A minibinder for an Lrp/AsnC family transcriptional regulator

Our target is an Lrp/AsnC family transcriptional regulator from a species of Aliiglaciecola.

The target sequence: MQKKIMQNELDKIDLHILRIIQQNTRTSSHDIGENVGLSSSAVQRRIVALKEIGVIKKEVAILSAEALGRNLTLIAEVALENENKDSIKSFIESIERHTNVTHFYYVTGAMDYVIIYQAQEMSDYDRFTQDVFFNNRYVKTFNTKVVIRPIKVSHDVPF

The starting binder: MREEYRELARRYRAVKKKLFAIVQELQSGKLSREERREAFREINRLLQIMEELQKKMLKIRKQ

The predicted pose of the binder on its target:
């Protein structure tokens, strides 16, 4: 999809490095270099450049939600009505304040927004819906889906 | 109107509590296959009830 950007800014070696480090950022520059045909120092310089231009945004650990007691994932779909620029901004800000919201999308279709919420228990989500839906007169309707089992959740960018 | 909202809110809280208990049982991995199927049917029924209650409560709050 974004081939034009990749062709303009990233070469095949950059892409190969990115594929390796997306799977494990602790892969040494030496091991990467053996895979891509560069010295360790050349790999290091390429990684620094990829960070500087923003292709590599962060290096973080991926944690087990289950191990941390976050066993309840909720998907909310929300429709607004009679909204204006200020009420939309206020709604968005009210959602963004909640650290338990991990994903927030403006979408096509009958509903306007999709929210992924990570909770320890349902009362946590109840307080969230009171705060952001029931206390907002511009919310027309919302529905909630409860995730029984997260079959696949990926943090990878496919390329 | 206020009395109607309080009754809807009471029912909404009761349905949510029941839904949460069933979800916890499903997530425990301790249910038999038949019990799991029944739990899914009950969750879907409770979610539908919750949505109807939510629509009514949201309408009353806007008045």
């Amino acid at each position: 999809m974004q081939k034009k950007i990749m062709q303009n800014e990233l070469d095949k070696i950059d892409l190969h490095i990115l594929r390796i480090i997306q799977q494990n950022t602790r892969t040494s520059s030496h091991d990467i270099g053996e895979n891509v045909g560069l010295s360790s120092s050349a790999v290091q310089r390429r990684i620094v450049a990829l960070k500087e231009i923003g292709v590599i945004k962060k290096e973080v650990a991926i944690l087990s939600a289950e191990a941390l007691g976050r066993n309840l994932t909720l998907i909310a779909e929300v429709a607004l009505e009679n909204e204006n620029k200020d009420s939309i901004k206020s709604f968005i800000e009210s959602i963004e304040r909640h650290t338990n919201v991990t994903h927030f999308y403006y979408v096509t279709g009958a509903m306007d927004y999709v929210i992924i919420y990570q909770a320890q228990e349902m009362s946590d989500y109840d307080r969230f819906t009171q705060d952001v839906f029931f206390n907002n007169r511009y919310v027309k309707t919302f529905n909630t889906k409860v995730v029984i089992r997260p079959i696949k959740v990926s943090h990878d960018v496919p390329f | 109107m206020r009395e109607e909202y309080r009754e809807l809110a009471r029912r909404y809280r009761a349905v949510k509590k029941k839904l949460f208990a069933i979800v916890q049982e499903l997530q425990s991995g301790k249910l038999s296959r038949e019990e799991r199927r029944e739990a899914f049917r009950e969750i879907n029924r409770l979610l539908q009830i919750m949505e109807e209650l939510q629509k009514k409560m949201l309408k009353i709050r806007k008045q």

Every structure and binding outcome here is a computational prediction, and none has been measured.

We begin with F20K, in the binder's first helix. Put simply, it is predicted to leave the binder sticking just as before. An aromatic ring gives way to a flexible, positively charged chain, but neither version settles into a reliable position on the target, so we have no contacts to compare. The starting design remains the current lead.

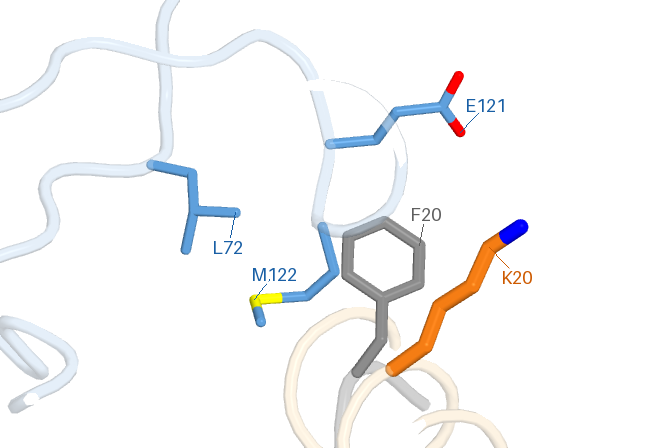
F20K, with the old side chain in gray, the new one in orange, and target residues Leu72, Glu121 and Met122 in blue. Dashes in these pictures mark polar contacts in a single prediction; a bond that most other predictions lack is treated as absent in the text.

Next comes L26R + Q27N + I43V, and there is reason to expect weaker binding. The first helix gains a charge and a shorter amide, while the second loses a methyl group. With the binder's placement still uncertain, contacts cannot explain the loss, and we drop all three.

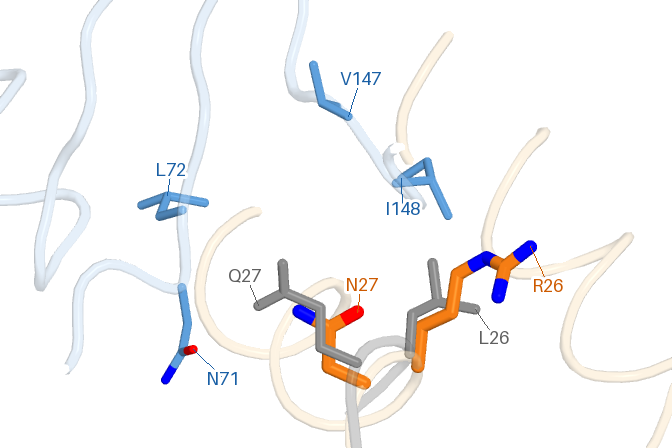
Q27N and L26R, with target Asn71, Leu72, Val147 and Ile148.

With R61Q, predicted binding holds steady against the current lead. This removes a positive charge near the end of the second helix but keeps a polar side chain. No dependable binding arrangement emerges, and Arg61 stays.

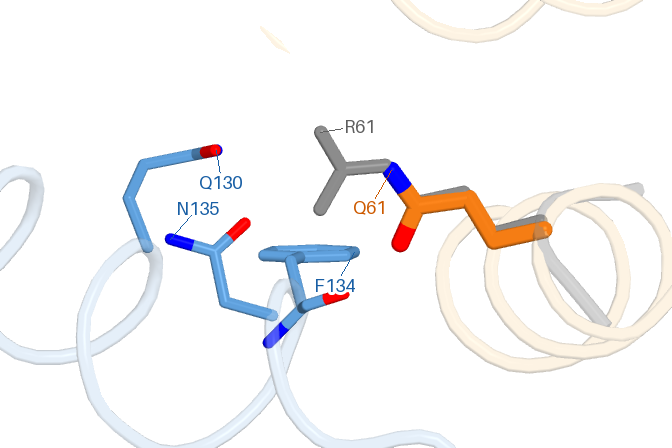
R61Q, with target Gln130, Phe134 and Asn135.

We set F40H against the current lead, and its computed binding is about the same. Histidine puts a smaller, more polar ring on the second helix. The model still cannot place the binder with confidence, and we keep Phe40.

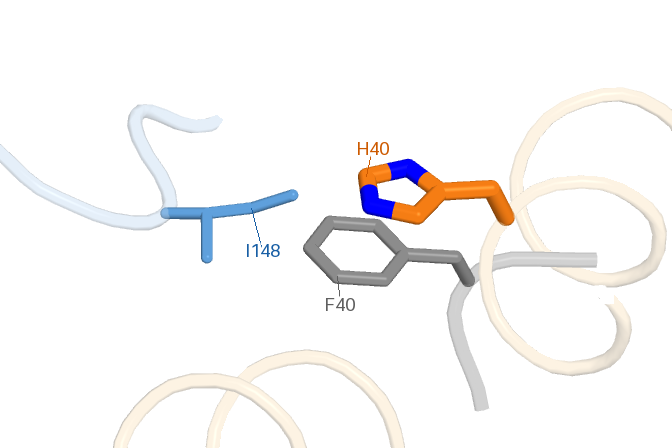
F40H, with target Ile148.

The next step is F20Y + L26M + E51K, which is predicted to make the binder stick less tightly. It adds a hydroxyl and a more flexible chain to the first helix and reverses a charge on the second. We have no trustworthy contacts and cannot single out a cause, so the set is discarded.

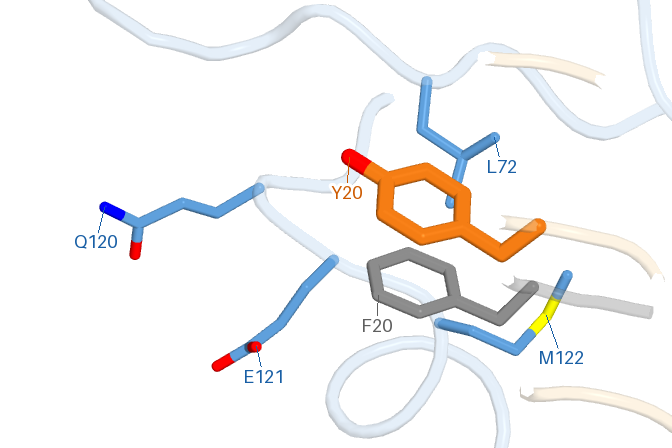
F20Y, with target Leu72, Gln120, Glu121 and Met122.

For Y12W, we expect binding to be neither stronger nor weaker. Tryptophan offers more aromatic surface on the first helix, yet how the binder docks remains unresolved. Tyr12 stays.

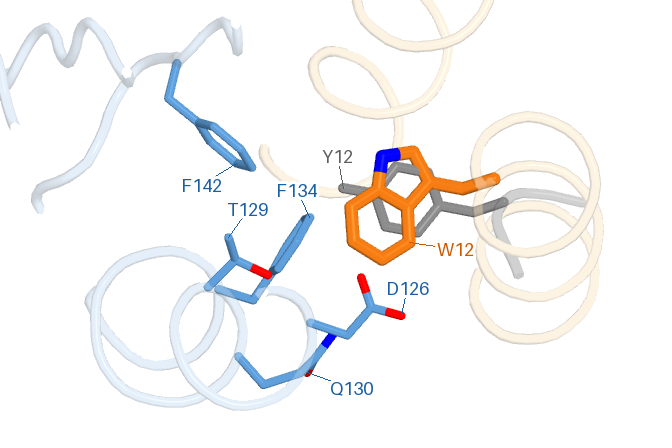
Y12W, with target Asp126, Thr129, Gln130, Phe134 and Phe142.

With F40H + L58F + K62Q, modelled binding holds level. On the second helix, the histidine we tried alone is joined by a bulkier hydrophobic residue and the loss of a positive charge. No clear interface appears, and the current lead is unchanged.

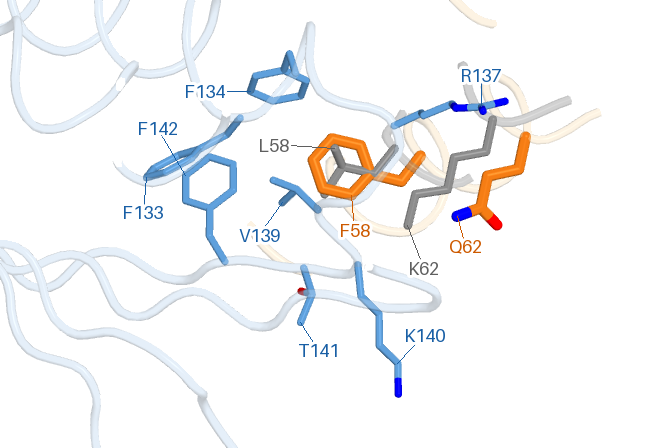
L58F and K62Q, with target Phe133, Phe134, Arg137, Val139, Lys140, Thr141 and Phe142.

Set against the current lead, F20K + E51N + R61A has inferior predicted binding. F20K was neutral alone, which suggests that the cost comes from removing the two charges on the second helix, or from the combination. There is no reliable geometry to tell us more, and none of these is kept.

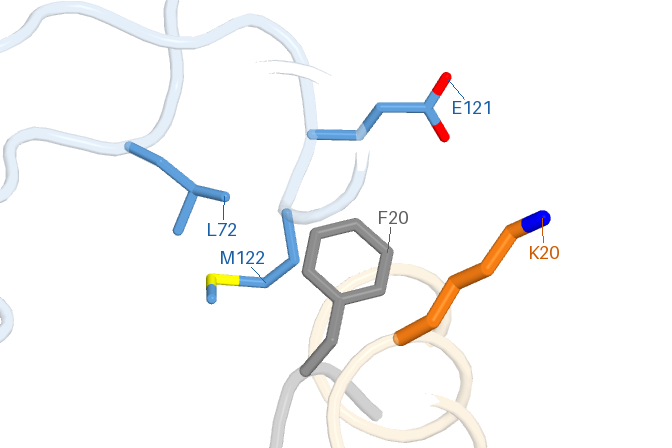
F20K, with target Leu72, Glu121 and Met122.

Now take M57L, which should, by prediction, leave the binder sticking much as before. It exchanges a flexible hydrophobic chain for a branched one on the second helix. The docking stays uncertain, and we retain Met57.

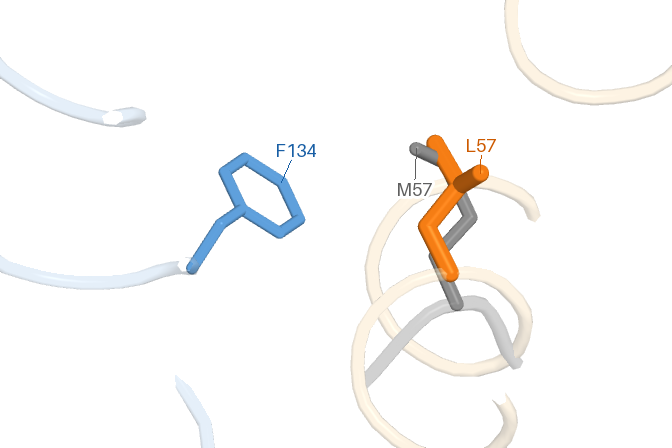
M57L, with target Phe134.

For Y12R + F20K + R61A, there is reason to expect weaker binding. Two aromatic residues on the first helix become positively charged, again without a credible placement. This is the second losing set to contain both F20K and R61A, so that pair is suspect, although we cannot prove it responsible. We discard the set.

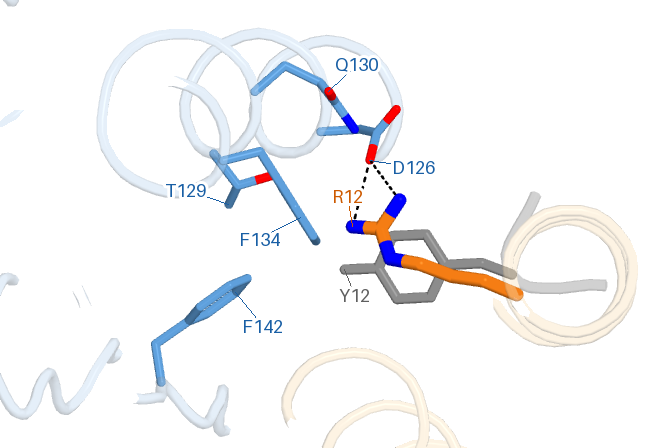
Y12R, with target Asp126, Thr129, Gln130, Phe134 and Phe142.

With Y12F + L19I + L58P, computed binding deteriorates. The first two are conservative changes to the first helix, whereas proline lacks the backbone hydrogen a helix needs and may distort the end of the second. That is an inference from chemistry, with no contacts to support it. The starting design remains the current lead.

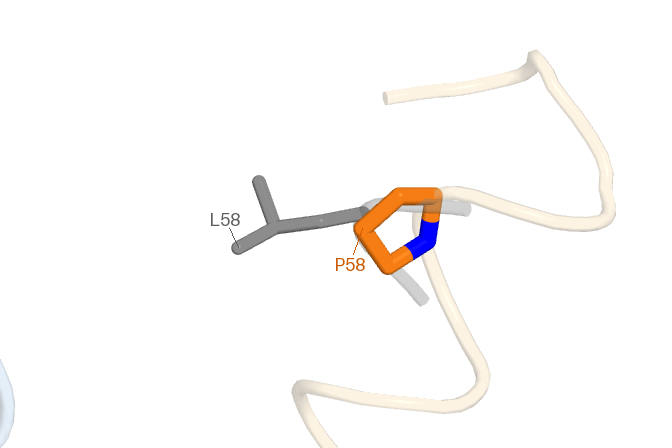
L58P, with the old binder laid onto the new pose and no target residue close enough to be drawn.

We compare E51N with the current lead, and its predicted binding is superior. For the first time, the binder takes up a well-defined position. Its Asn51, on the second helix, rests against target Asn143 and forms a hydrogen bond to the backbone of Thr144, in a target strand. A short, neutral amide can both donate and accept hydrogen bonds, so it plausibly suits that backbone better than glutamate does. The same change lost in the company of F20K and R61A, which shows how a group can hide a useful member. The E51N variant becomes the current lead.

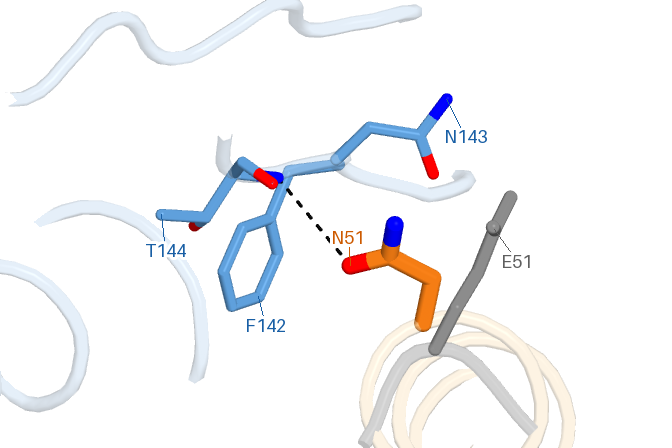
E51N, with target Phe142, Asn143 and Thr144.

On that background, F20K + Q27R + Q54S is predicted to make the binder stick less tightly. Binder Phe20 lies against target Met122 and Asp126, while lysine keeps only Met122. Binder Gln27 touches target Leu72 and hydrogen-bonds to the backbone of Asn71, and arginine still engages both residues. On the second helix, Gln54 lies against target Phe142 and bonds to its backbone. Serine touches Phe134 and Phe142 but loses that bond, presumably for lack of reach. The missing bond and reduced packing could each contribute, and we keep none of the three.

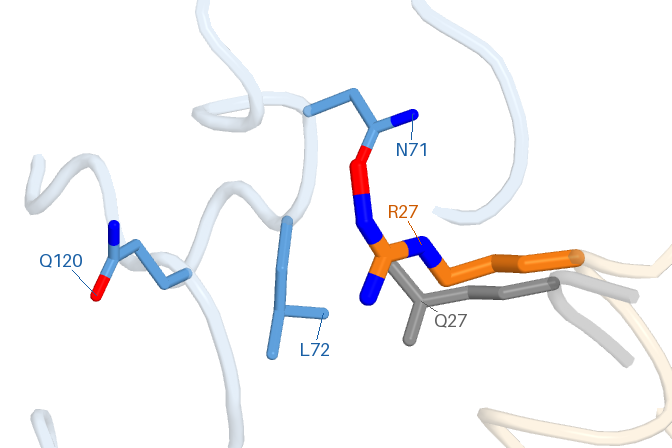
Q27R, with target Asn71, Leu72 and Gln120.

Our next step is M1S + Y12R + K16L, and there is reason to expect much stronger binding. Position 1, at the binder's loose end, has no lasting contact either way. Binder Tyr12 simply rests on target Phe134. Arginine keeps that contact and adds a salt bridge to Asp126 and a hydrogen bond to Thr129, all in a helical stretch of the target. Binder Lys16 had supplied a salt bridge to Asp126, and leucine instead lies against both Asp126 and Met122.

The two positions seem to divide the work well, with arginine taking over the charge pairing and leucine covering a hydrophobic side chain. Neither is tested alone, though, and Y12R was in an earlier losing set. Elsewhere, binder Tyr5 gains a hydrogen bond to target Gln130, Arg13 meets Asp126, and Phe20 exchanges Asp126 for Leu72. Asn51 loses both its contacts, so the gain does not appear to depend on them. All three changes join the current lead.

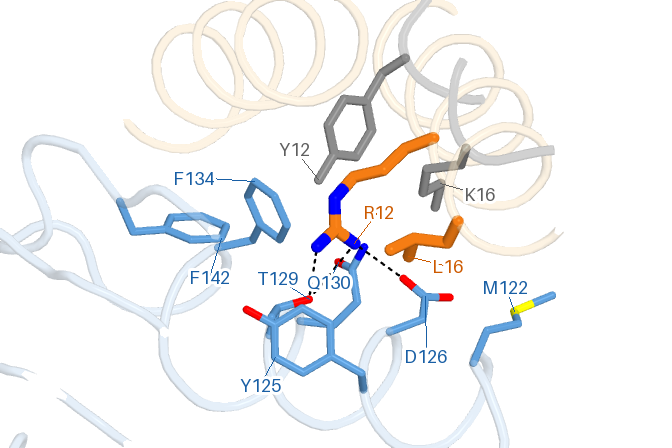
Y12R and K16L, with target Met122, Tyr125, Asp126, Thr129, Gln130, Phe134 and Phe142.

With R13L + F20L + L47I, predicted binding improves over the current lead. Binder Arg13 touches target Asp126 without forming a salt bridge, and leucine covers both Asp126 and Ser123. Binder Phe20 contacts target Leu72, Leu74, Glu121 and Met122, while the smaller leucine keeps just the hydrophobic Leu72 and Met122. On the second helix, Leu47 only grazes target Thr144, and isoleucine has no consistent partner.

Meanwhile, binder Gln27 loses its bond to the target's Asn71 backbone and comes to lie against Ile148, Leu16 leaves Asp126, and Met50 leaves Thr144. Perhaps the leucines let the first helix sit more comfortably, but the contacts do not clearly explain the gain. We carry all three forward.

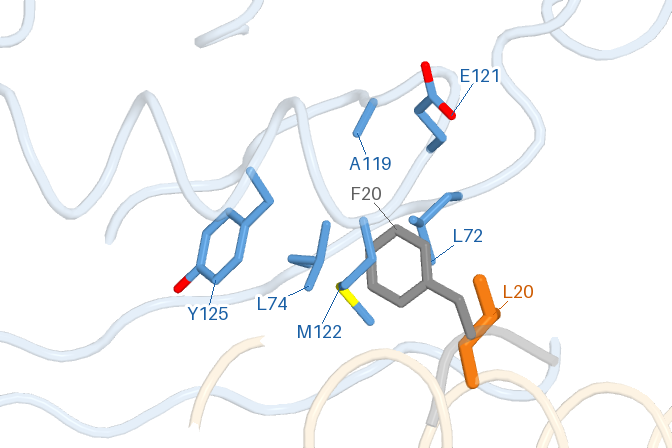
F20L, with target Leu72, Leu74, Ala119, Glu121, Met122 and Tyr125.

We set K17N + R36S + F40V against the current lead, and its computed binding is inferior. Binder position 17 just brushes target Met122 before and after, and position 36 has no regular partner. Binder Phe40, however, rests on Ile148 in a target loop, and the shorter valine loses that contact. Binder Val23 also lets go of Val146, and Gln27 of Ile148. New contacts from Met50 to target Thr144, and from Leu58 to Thr141 and Phe142, apparently do not compensate. Lost packing around Ile148 is a plausible cause, although F40H was neutral back when the binder had no defined position. The current lead stands.

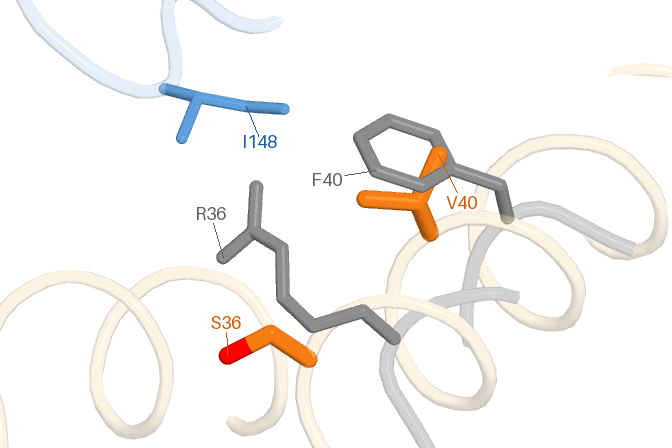
F40V and R36S, with target Ile148.

Put simply, R12Y + L16Q + K62M is predicted to make the binder stick far less tightly. In the current lead, Arg12 engages target Asp126, Thr129 and Phe134, and Leu16 covers Met122. Lys62, at the end of the second helix, forms a salt bridge with target Glu81 and a hydrogen bond to the backbone of Val139. Tyrosine and methionine cannot form those salt bridges, glutamine puts a polar group where leucine sat, and the binder no longer has a reliable position at all. Removing several anchors at once probably explains this, though we cannot rank them. We reject the set.

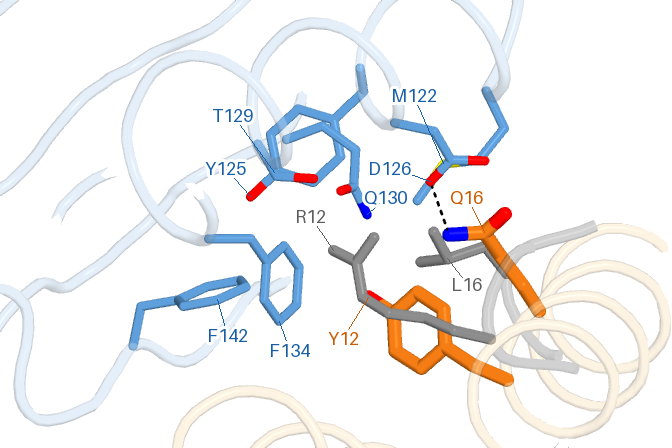
R12Y and L16Q, with target Met122, Tyr125, Asp126, Thr129, Gln130, Phe134 and Phe142.

The best design therefore carries M1S + Y12R + R13L + K16L + F20L + L47I + E51N. It has a confidently modelled interface and is predicted to bind far better than the start.

Its sequence: SREEYRELARRRLAVLKKLLAIVQELQSGKLSREERREAFREINRLIQIMNELQKKMLKIRKQ

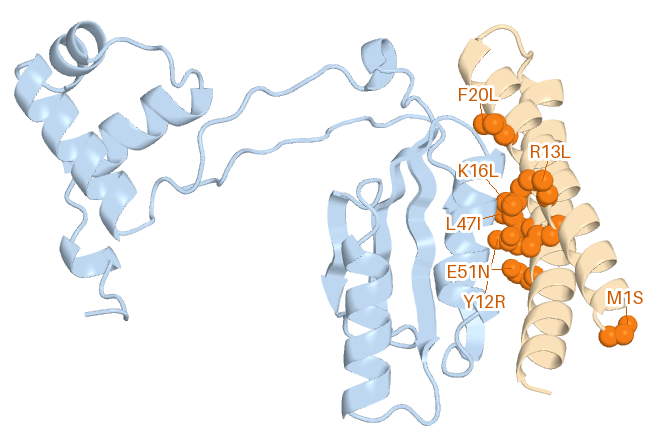
The whole final complex, with the target pale blue, the binder pale orange, and side chains that differ from the start as orange spheres.

So what does this target want? The predictions favor a hydrophobic face along the binder's first helix. Leucines at 13, 16 and 20 cover target Ser123, Asp126, Met122 and Leu72. Leu19, Val23 and Leu26 continue across target Val146 and Ile148, helped by Phe40 from the second helix. Target Phe134 is another focus, surrounded by binder Arg12, Gln54, Met57, Leu58 and Arg61.

Around that packing, the predictions favor polar side chains long enough to reach specific partners. Binder Arg12 pairs with target Asp126 and Thr129, and Lys62 with Glu81 and the Val139 backbone. Binder Gln27 and Gln54 bond to the backbones of Ile148 and Phe142, while Tyr5 and Arg61 bond to Gln130 and Asn135. Asparagine is favored at 51, although its early contacts do not persist.

The predictions argue against removing the positive charges at 12 and 62, putting polar residues at 16 or 20, shortening 40 or 54, and placing proline in the second helix. Those warnings come from changes made in groups, so they are firmer for the combinations than for any single residue.